The target is the acyl-coenzyme A thioesterase THEM4 from Burkholderiales, possibly a single domain of it. The binder, an antibody Fv, sits over a helix and its neighboring loops and strands. All structures and binding outcomes here are computed, not measured.

Target sequence: MQDRLQVHCFGCGTLNERGLHIKSRWDGGEFVCIWQPGPEHIGFPGYVYGGTIASVVDCHAIWASVSMHCRETAHDLNSGPPPFAVVTGSLRVNYLKPALVAQALELRARIVEHGERKSIVACSVRQGSVECATAEVITVRVKALG

Starting Fv: VH: QVQLQESGPGLVAPSQSLSITCTVSGFSLTDYVVNWVRQPPGKGLEWLGMINGQGTTYYNSALKSRLSISKDNSKSQVFLKMNSLHTDDTARYYCARLRRTALDYWGQGTTLTVSS VL: DIVLTQSPASLSASVGETVTITCRASGNLDGFLAWYQQKQGKSPQLLVYYASKLADGVPSRFSGSGSGTQYSLKINSLQPEDFGSYYCQHHDVKTLTFGGGTKLEIK

A model of the two together, with the target as the first chain:
Amino acid sequence: MQDRLQVHCFGCGTLNERGLHIKSRWDGGEFVCIWQPGPEHIGFPGYVYGGTIASVVDCHAIWASVSMHCRETAHDLNSGPPPFAVVTGSLRVNYLKPALVAQALELRARIVEHGERKSIVACSVRQGSVECATAEVITVRVKALG
Amino acid sequence: QVQLQESGPGLVAPSQSLSITCTVSGFSLTDYVVNWVRQPPGKGLEWLGMINGQGTTYYNSALKSRLSISKDNSKSQVFLKMNSLHTDDTARYYCARLRRTALDYWGQGTTLTVSS
Amino acid sequence: DIVLTQSPASLSASVGETVTITCRASGNLDGFLAWYQQKQGKSPQLLVYYASKLADGVPSRFSGSGSGTQYSLKINSLQPEDFGSYYCQHHDVKTLTFGGGTKLEIK
Repeated sequence: MQDRLQVHCFGCGTLNERGLHIKSRWDGGEFVCIWQPGPEHIGFPGYVYGGTIASVVDCHAIWASVSMHCRETAHDLNSGPPPFAVVTGSLRVNYLKPALVAQALELRARIVEHGERKSIVACSVRQGSVECATAEVITVRVKALG
Repeated sequence: QVQLQESGPGLVAPSQSLSITCTVSGFSLTDYVVNWVRQPPGKGLEWLGMINGQGTTYYNSALKSRLSISKDNSKSQVFLKMNSLHTDDTARYYCARLRRTALDYWGQGTTLTVSS
Repeated sequence: DIVLTQSPASLSASVGETVTITCRASGNLDGFLAWYQQKQGKSPQLLVYYASKLADGVPSRFSGSGSGTQYSLKINSLQPEDFGSYYCQHHDVKTLTFGGGTKLEIK
């Protein structure tokens, strides 16, 4: 999904050479991202830095909300950027188990509530059967920032 | 007070073209998607197409070759054109505003009869 | 394209009864389902959006529910003004589709 726009976002931007380049898609009622950490994303040796997990979650949740607002405005992302932006209002991450750097993260997000402007997105972060983190993200639709 | 109102020719001969105008008030056509929906007598609702705030159009795939939707933002008008009419196109034609993925305001509709 | 199948196509009920109308989708709607009431000779009126949210001014005896591919509209304690036709609808970015309708008649 993120490949449809050329932006400089740290989380997903195709134009940001040093970014995380997350890619997300709908899988039924869940918005899914599978992302492989690199050696630059470690906290303690062998483990993913908690801030990296927060960054991937933040961007993934924003894009779940972008997808919803595109639906509501009948905007096809293949035609270019939407006439709105979505920003993070709050990001809450609960870290449950350490995440291994050698293994991909699987993020699954669901939109729990959505209004005309504000959405609440729940997200899980897993490696196989291990739930590494959970999150709740509040997103806010705003006028495009230029 | 959001309002939509359709106006059209009422009666048209087969093989001719239909033009219907939807005049809106209480909202800007640059902010909202407008949809066209028809209902043949005694039958259900059939979506025809829509036009978004930027002027992009999408159509019912079964009717796409005969439909054209356009708008004039400054006049608050949305236009539906349908070519090559058949008697099966006899229906009440509505325009409706999209909000929250639903059609929250509808016009009263205008009846088109296609008859020789 | 998503296909919406409503059931029943028609039903008869008495004032005061509770009825349920269902809408089945050919694919996941992600909760983006609306319900409309249409009285004879009138335009449709929005009842429910986002599967379960009541539109402004809709009486609380109406309720929507469901997820995935299965959705329902429930009308508690039917009133004389509730008789008419009911439609479900789904919108995805480029498309919008209606169910075939359910006619609710007074018994």

Numbering runs sequentially along each chain. Binder residues are marked VH or VL, and unmarked residues are the target's. Each mutant is built on, and compared with, the best design so far.

## Mutant 1: VL Y50Q, VL V93W

VL Y50 hydrogen-bonds to E72 and rests on H114, while VL V93 touches R71, A74 and H75. With both changes in place, the binder is predicted to bind worse, and neither is kept. The glutamine only grazes M68 and E72, and the tryptophan trades A74 for D76. Losing the tyrosine's contacts may explain the drop.

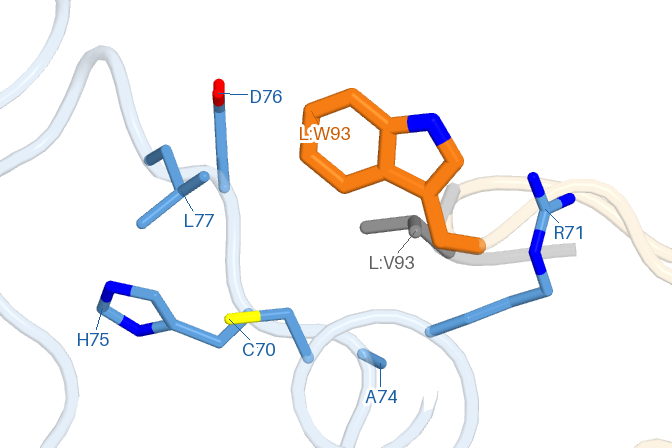
VL V93W beside C70, R71 and A74 to L77, with the old side chain gray, the new one orange and target residues blue. In every panel, a dashed line is a polar contact in that particular model; the text counts only contacts that most of the models share.

## Mutant 2: VH D31Y, VH R100H

VH D31 has no steady contact, and VH R100 forms a salt bridge with E116. With these changes, the target is expected to find the binder a tighter partner, so both carry forward. The tyrosine lies against T73, E116 and R141, and the histidine's backbone bonds to E72. The salt bridges from VH R99 and VH R100 disappear, so the added packing and backbone bonding probably outweigh them.

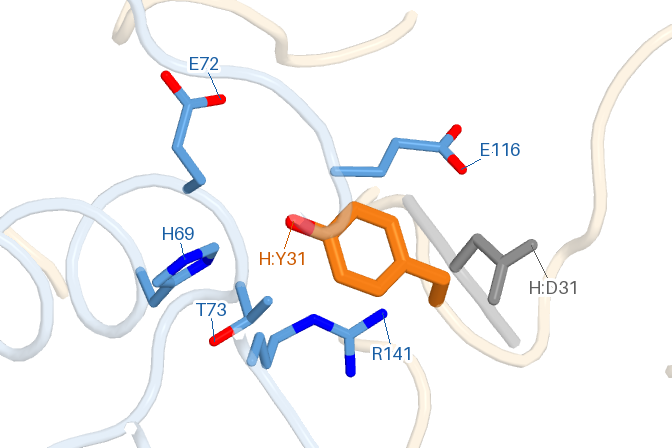
VH D31Y near H69, E72, T73, E116 and R141, with the old binder laid onto the new pose.

## Mutant 3: VH G53L, VL F32I

VH G53 makes no lasting contact, and VL F32 lies against W26, M68 and R71. All told, this mutant is predicted to bind far more weakly and is dropped. The leucine reaches T73 and P83, but neighboring VH contacts with E72, T73 and A74 are lost. The isoleucine keeps only R71, probably because it lacks the ring's breadth.

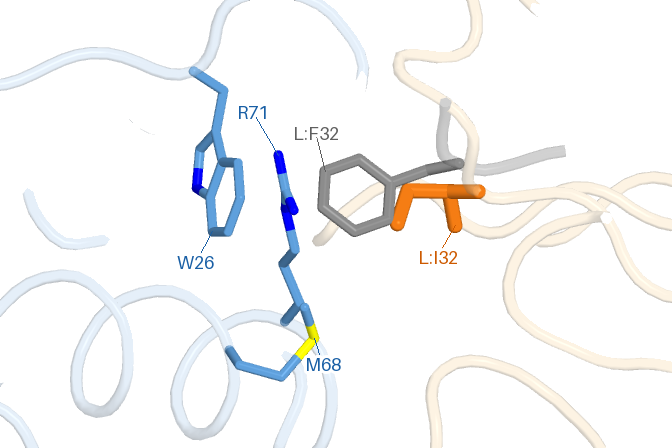
VL F32I with W26, M68 and R71.

## Mutant 4: VL D30M, VL D92Y, VL K94F

VL D30 touches W26 and bonds backbone to backbone with G29. VL D92 and VL K94 form salt bridges with R71 and D76, respectively. The predicted effect on binding is strongly negative, and the changes are discarded. No reliable pose emerges, so contacts cannot explain this, though replacing two charge partners with uncharged rings is a plausible cause.

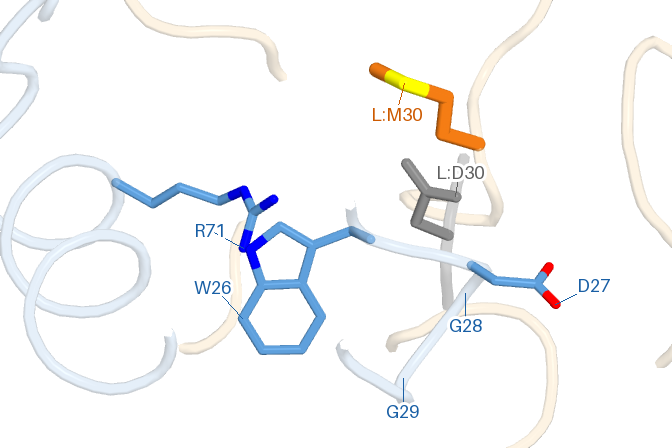
VL D30M near W26 to G29 and R71.

## Mutant 5: VL G31N, VL K53R

VL G31 just brushes G29, as VL K53 does V112. With both changes in place, the binder is modelled to bind better, and this becomes the best design so far. The asparagine settles against G28 and G29, and the arginine hydrogen-bonds to the backbone of I111 and V112. Arginine's reach and multiple donors likely suit this strand, despite the like charge of nearby R110.

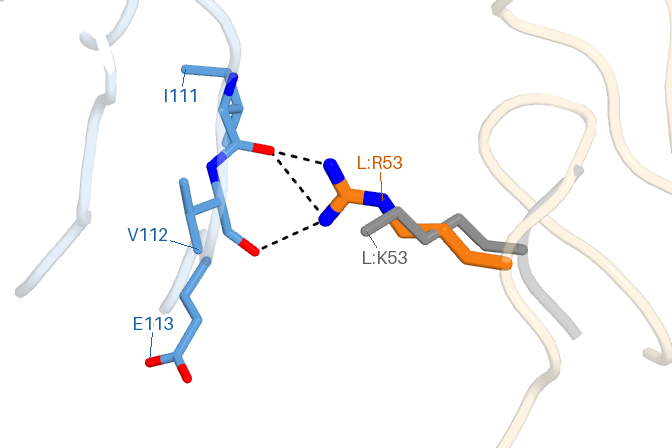
VL K53R beside I111, V112 and E113.

## Mutant 6: VH T101S, VL F32I

VH T101 rests on R71 and bonds to E72 through its backbone, and VL F32 spans W26, M68 and R71. With these changes, the target should find the binder a much looser partner by prediction, so neither stays. The serine retains only the backbone bond, the isoleucine scarcely reaches R71, and VL H91 loses its bond to the R71 backbone. Shrinking both side chains probably leaves R71 poorly enclosed.

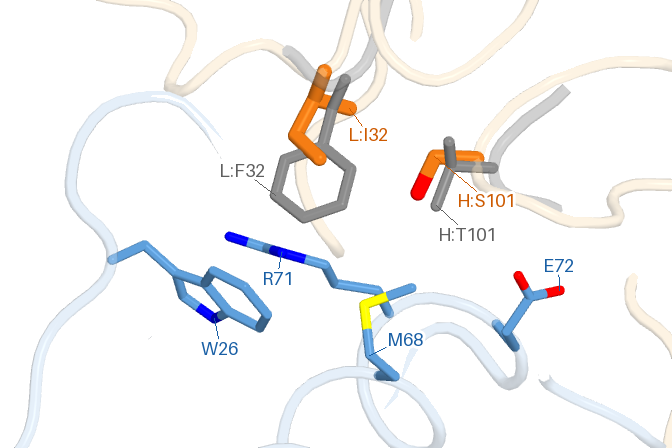
VL F32I and VH T101S with W26, M68, R71 and E72.

## Mutant 7: VH Q54E, VL F32I, VL H91Y

VH Q54 touches P83, VL F32 covers W26, M68 and R71, and VL H91 bonds to the R71 backbone. All told, this mutant is predicted to bind about the same and is not adopted. The glutamate still touches P83, and the isoleucine holds only R71. The tyrosine keeps the hydrogen bond and adds packing on R71, perhaps compensating for the lost phenylalanine.

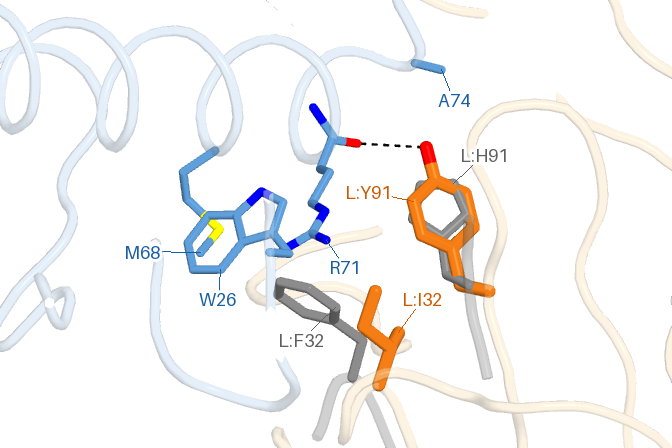
VL F32I and VL H91Y with W26, M68, R71 and A74.

## Mutant 8: VH G53L, VL F32I

This pair returns on the updated design, where VH G53 still has no steady partner and VL F32 meets W26, M68 and R71. The computed effect on binding is again strongly negative, and the pair is dropped. The leucine gains T73 and P83, while the isoleucine gives up W26 and M68. The changes from mutant 5 apparently cannot offset the disruption.

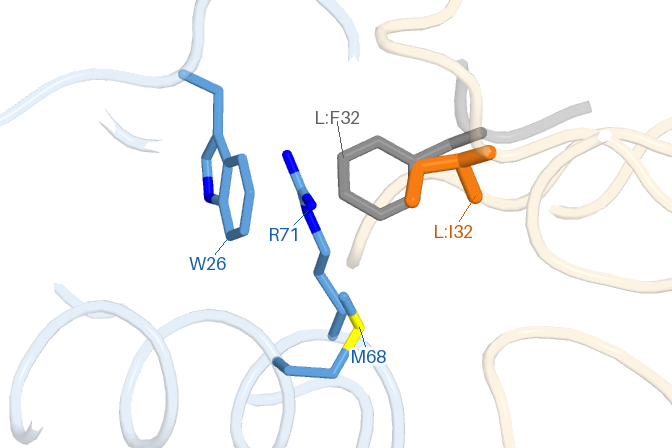
VL F32I beside W26, M68 and R71.

## Mutant 9: VL D30F, VL F32I, VL V93L

VL D30 touches W26 and bonds to the G28 backbone, VL F32 spans W26, M68 and R71, and VL V93 meets R71 and A74 to D76. With these changes, the binder is predicted to bind far worse, so none is kept. The new phenylalanine only skims D27 and G28, the isoleucine hardly meets R71, and the leucine loses R71. Weaker cover of W26 and R71 is the likely cost.

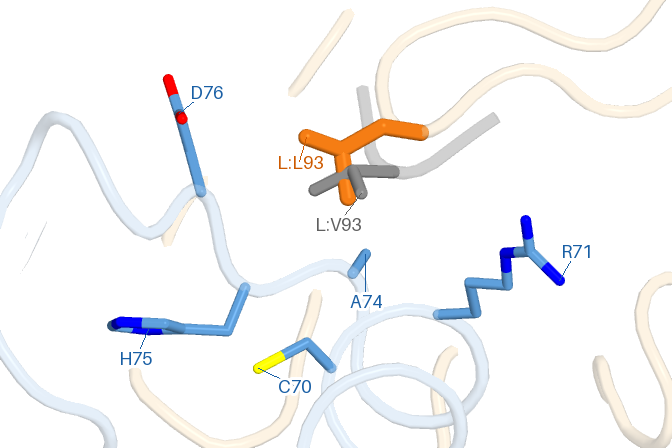
VL V93L near C70, R71 and A74 to D76.

## Mutant 10: VH V33P, VH L98D

VH V33 sits on T73 and A74, and VH L98 on E72. With these changes, the target is expected to find the binder a far looser partner, and both are discarded. There is no dependable pose to inspect. Aspartate could repel E72, and proline could distort its own loop.

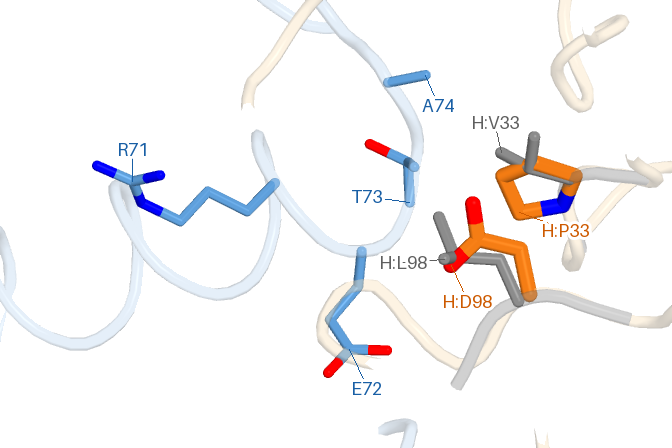
VH V33P and VH L98D near R71 to A74, with the mutant laid onto the earlier design's pose.

## Mutant 11: VH M50N, VL N31R, VL R53H

VH M50 touches A74, VL N31 lies on G28 and G29, and VL R53 bonds to the backbone of I111 and V112. All told, this mutant is modelled to bind more weakly and is set aside. VL R31 keeps both glycine contacts, but VH N50 and VL H53 lose steady contact, probably being too short. The VL D92 salt bridge to R71 also goes.

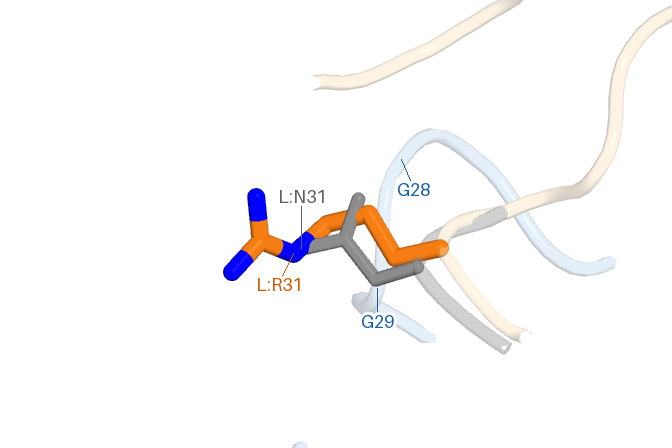
VL N31R with G28 and G29.

## Mutant 12: VH G53L, VL R53K

VH G53 has no steady partner, while VL R53 bonds to the backbone of I111 and V112. The predicted effect on binding is negative, so neither change is retained. The leucine meets T73, with the same neighboring VH losses as in mutant 3. The lysine only grazes V112, which suggests that positive charge alone cannot replace arginine's hydrogen bonds.

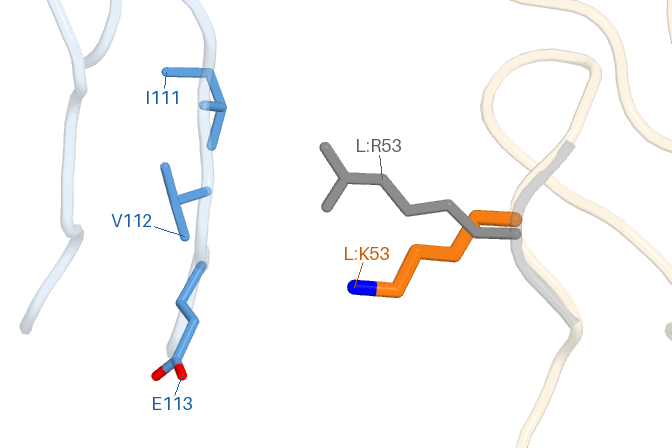
VL R53K beside I111, V112 and E113.

## Mutant 13: VH G53L, VH T101N, VL H91Y

VH G53 lacks steady contacts, VH T101 touches R71 and bonds to E72 through its backbone, and VL H91 bonds to the R71 backbone. With all three changes, the binder is predicted to bind better, and this becomes the best design so far.

The asparagine adds side-chain hydrogen bonds to R71 and E72, fitting an amide that both accepts and donates. The tyrosine adds packing and a backbone bond to R71. The leucine meets T73, this time with the neighboring VH contacts intact. A firmer hold on the helix is the likely gain, though no single change can take the credit.

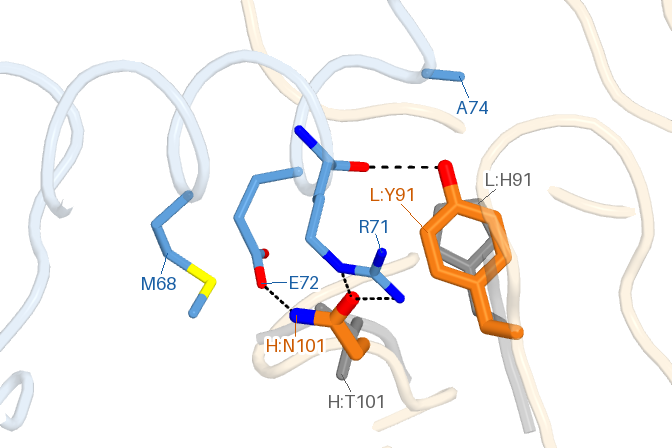
VH T101N and VL H91Y with M68, R71, E72 and A74.

## Mutant 14: VH L53F, VL N31S

VH L53 touches T73, and VL N31 lies on G28 and G29 while bonding to the G28 backbone. With these changes, the target is expected to find the binder an essentially unchanged partner, so they are not adopted. The phenylalanine adds H75, P83, F84 and a backbone bond with T73. The serine keeps only packing on G28, and VH Q54 loses its bond to H75. Gains and losses may cancel.

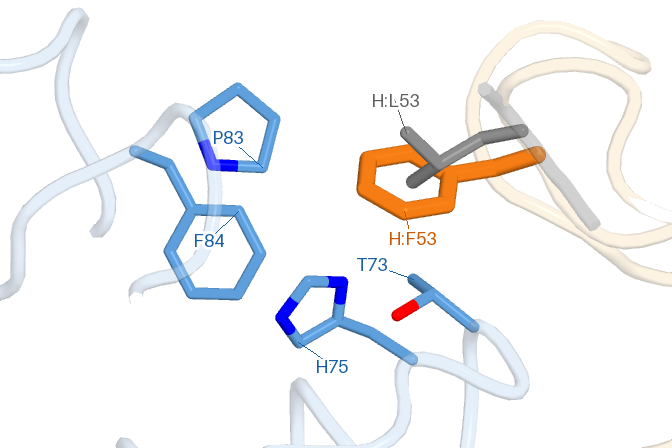
VH L53F with T73, H75, P83 and F84.

## Mutant 15: VL N31T, VL Y91D

VL N31 holds G28 and G29, and VL Y91 both packs against and hydrogen-bonds to R71. All told, this mutant is predicted to bind far more weakly and is dropped. The threonine touches only G28, the aspartate keeps just its backbone bond to R71, and VH Y31 loses H69 and T73. No salt bridge forms, so opposite charge seems a poor substitute for the ring here.

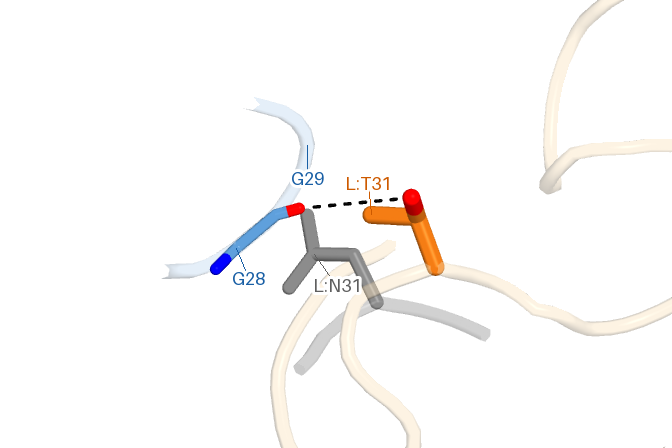
VL N31T with G28 and G29.

## Mutant 16: VH N52K, VH L98R, VL F32W

VH N52 touches A74 and bonds to its backbone, VH L98 rests on E72, and VL F32 meets W26 and R71. The computed effect on binding is strongly negative, and none of the changes is kept. Without a trustworthy pose the cause is unclear, although three larger side chains may crowd the interface.

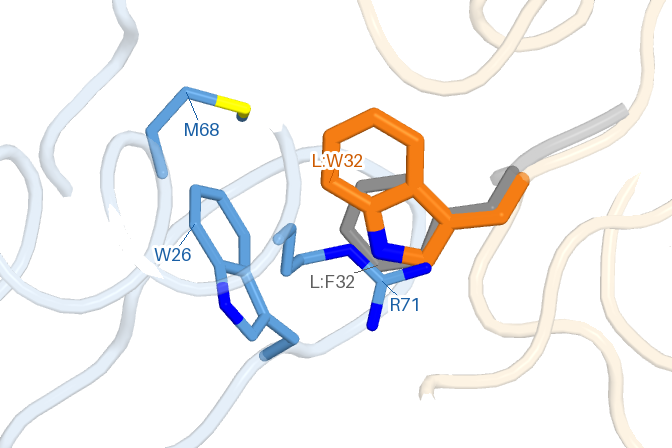
VL F32W near W26, M68 and R71, with the mutant laid onto the earlier design's pose.

## The final design and what the target wants

Mutant 13 is the best overall, predicted to bind far better than the start and with a confidently modelled interface. It carries VH D31Y, VH G53L, VH R100H, VH T101N, VL G31N, VL K53R and VL H91Y.

Final Fv: VH: QVQLQESGPGLVAPSQSLSITCTVSGFSLTYYVVNWVRQPPGKGLEWLGMINLQGTTYYNSALKSRLSISKDNSKSQVFLKMNSLHTDDTARYYCARLRHNALDYWGQGTTLTVSS VL: DIVLTQSPASLSASVGETVTITCRASGNLDNFLAWYQQKQGKSPQLLVYYASRLADGVPSRFSGSGSGTQYSLKINSLQPEDFGSYYCQHYDVKTLTFGGGTKLEIK

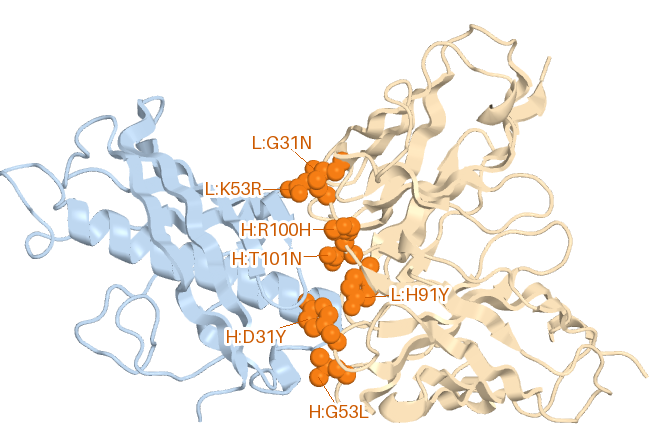
The whole final complex, with the target pale blue, the binder pale orange and side chains that differ from the start as orange spheres.

The predictions favor a close hold on R71 to A74. Around R71, they favor aromatic rings at VL 32 and VL 91, with an amide at VH 101 that also bonds to E72. Tyrosine at VH 31 covers the patch from H69 and T73 to E116 and R141. Hydrophobic side chains at VH 33, VH 50 and VH 98 pack along E72 to A74, and VH N52 bonds to the A74 backbone. At the edges, the favored design has hydrogen-bond donors facing target backbone, VL N31 at G28 and VL R53 at I111, and it keeps VL K94 paired with D76.

The predictions argue against shrinking the side chains around R71, putting charge at VH 98, or replacing the VL charge partners with rings. Bulk at VH 53 depends on context, appearing in an improvement only alongside VH T101N and VL H91Y. Every mutant combines changes, so these preferences for individual positions remain inferences.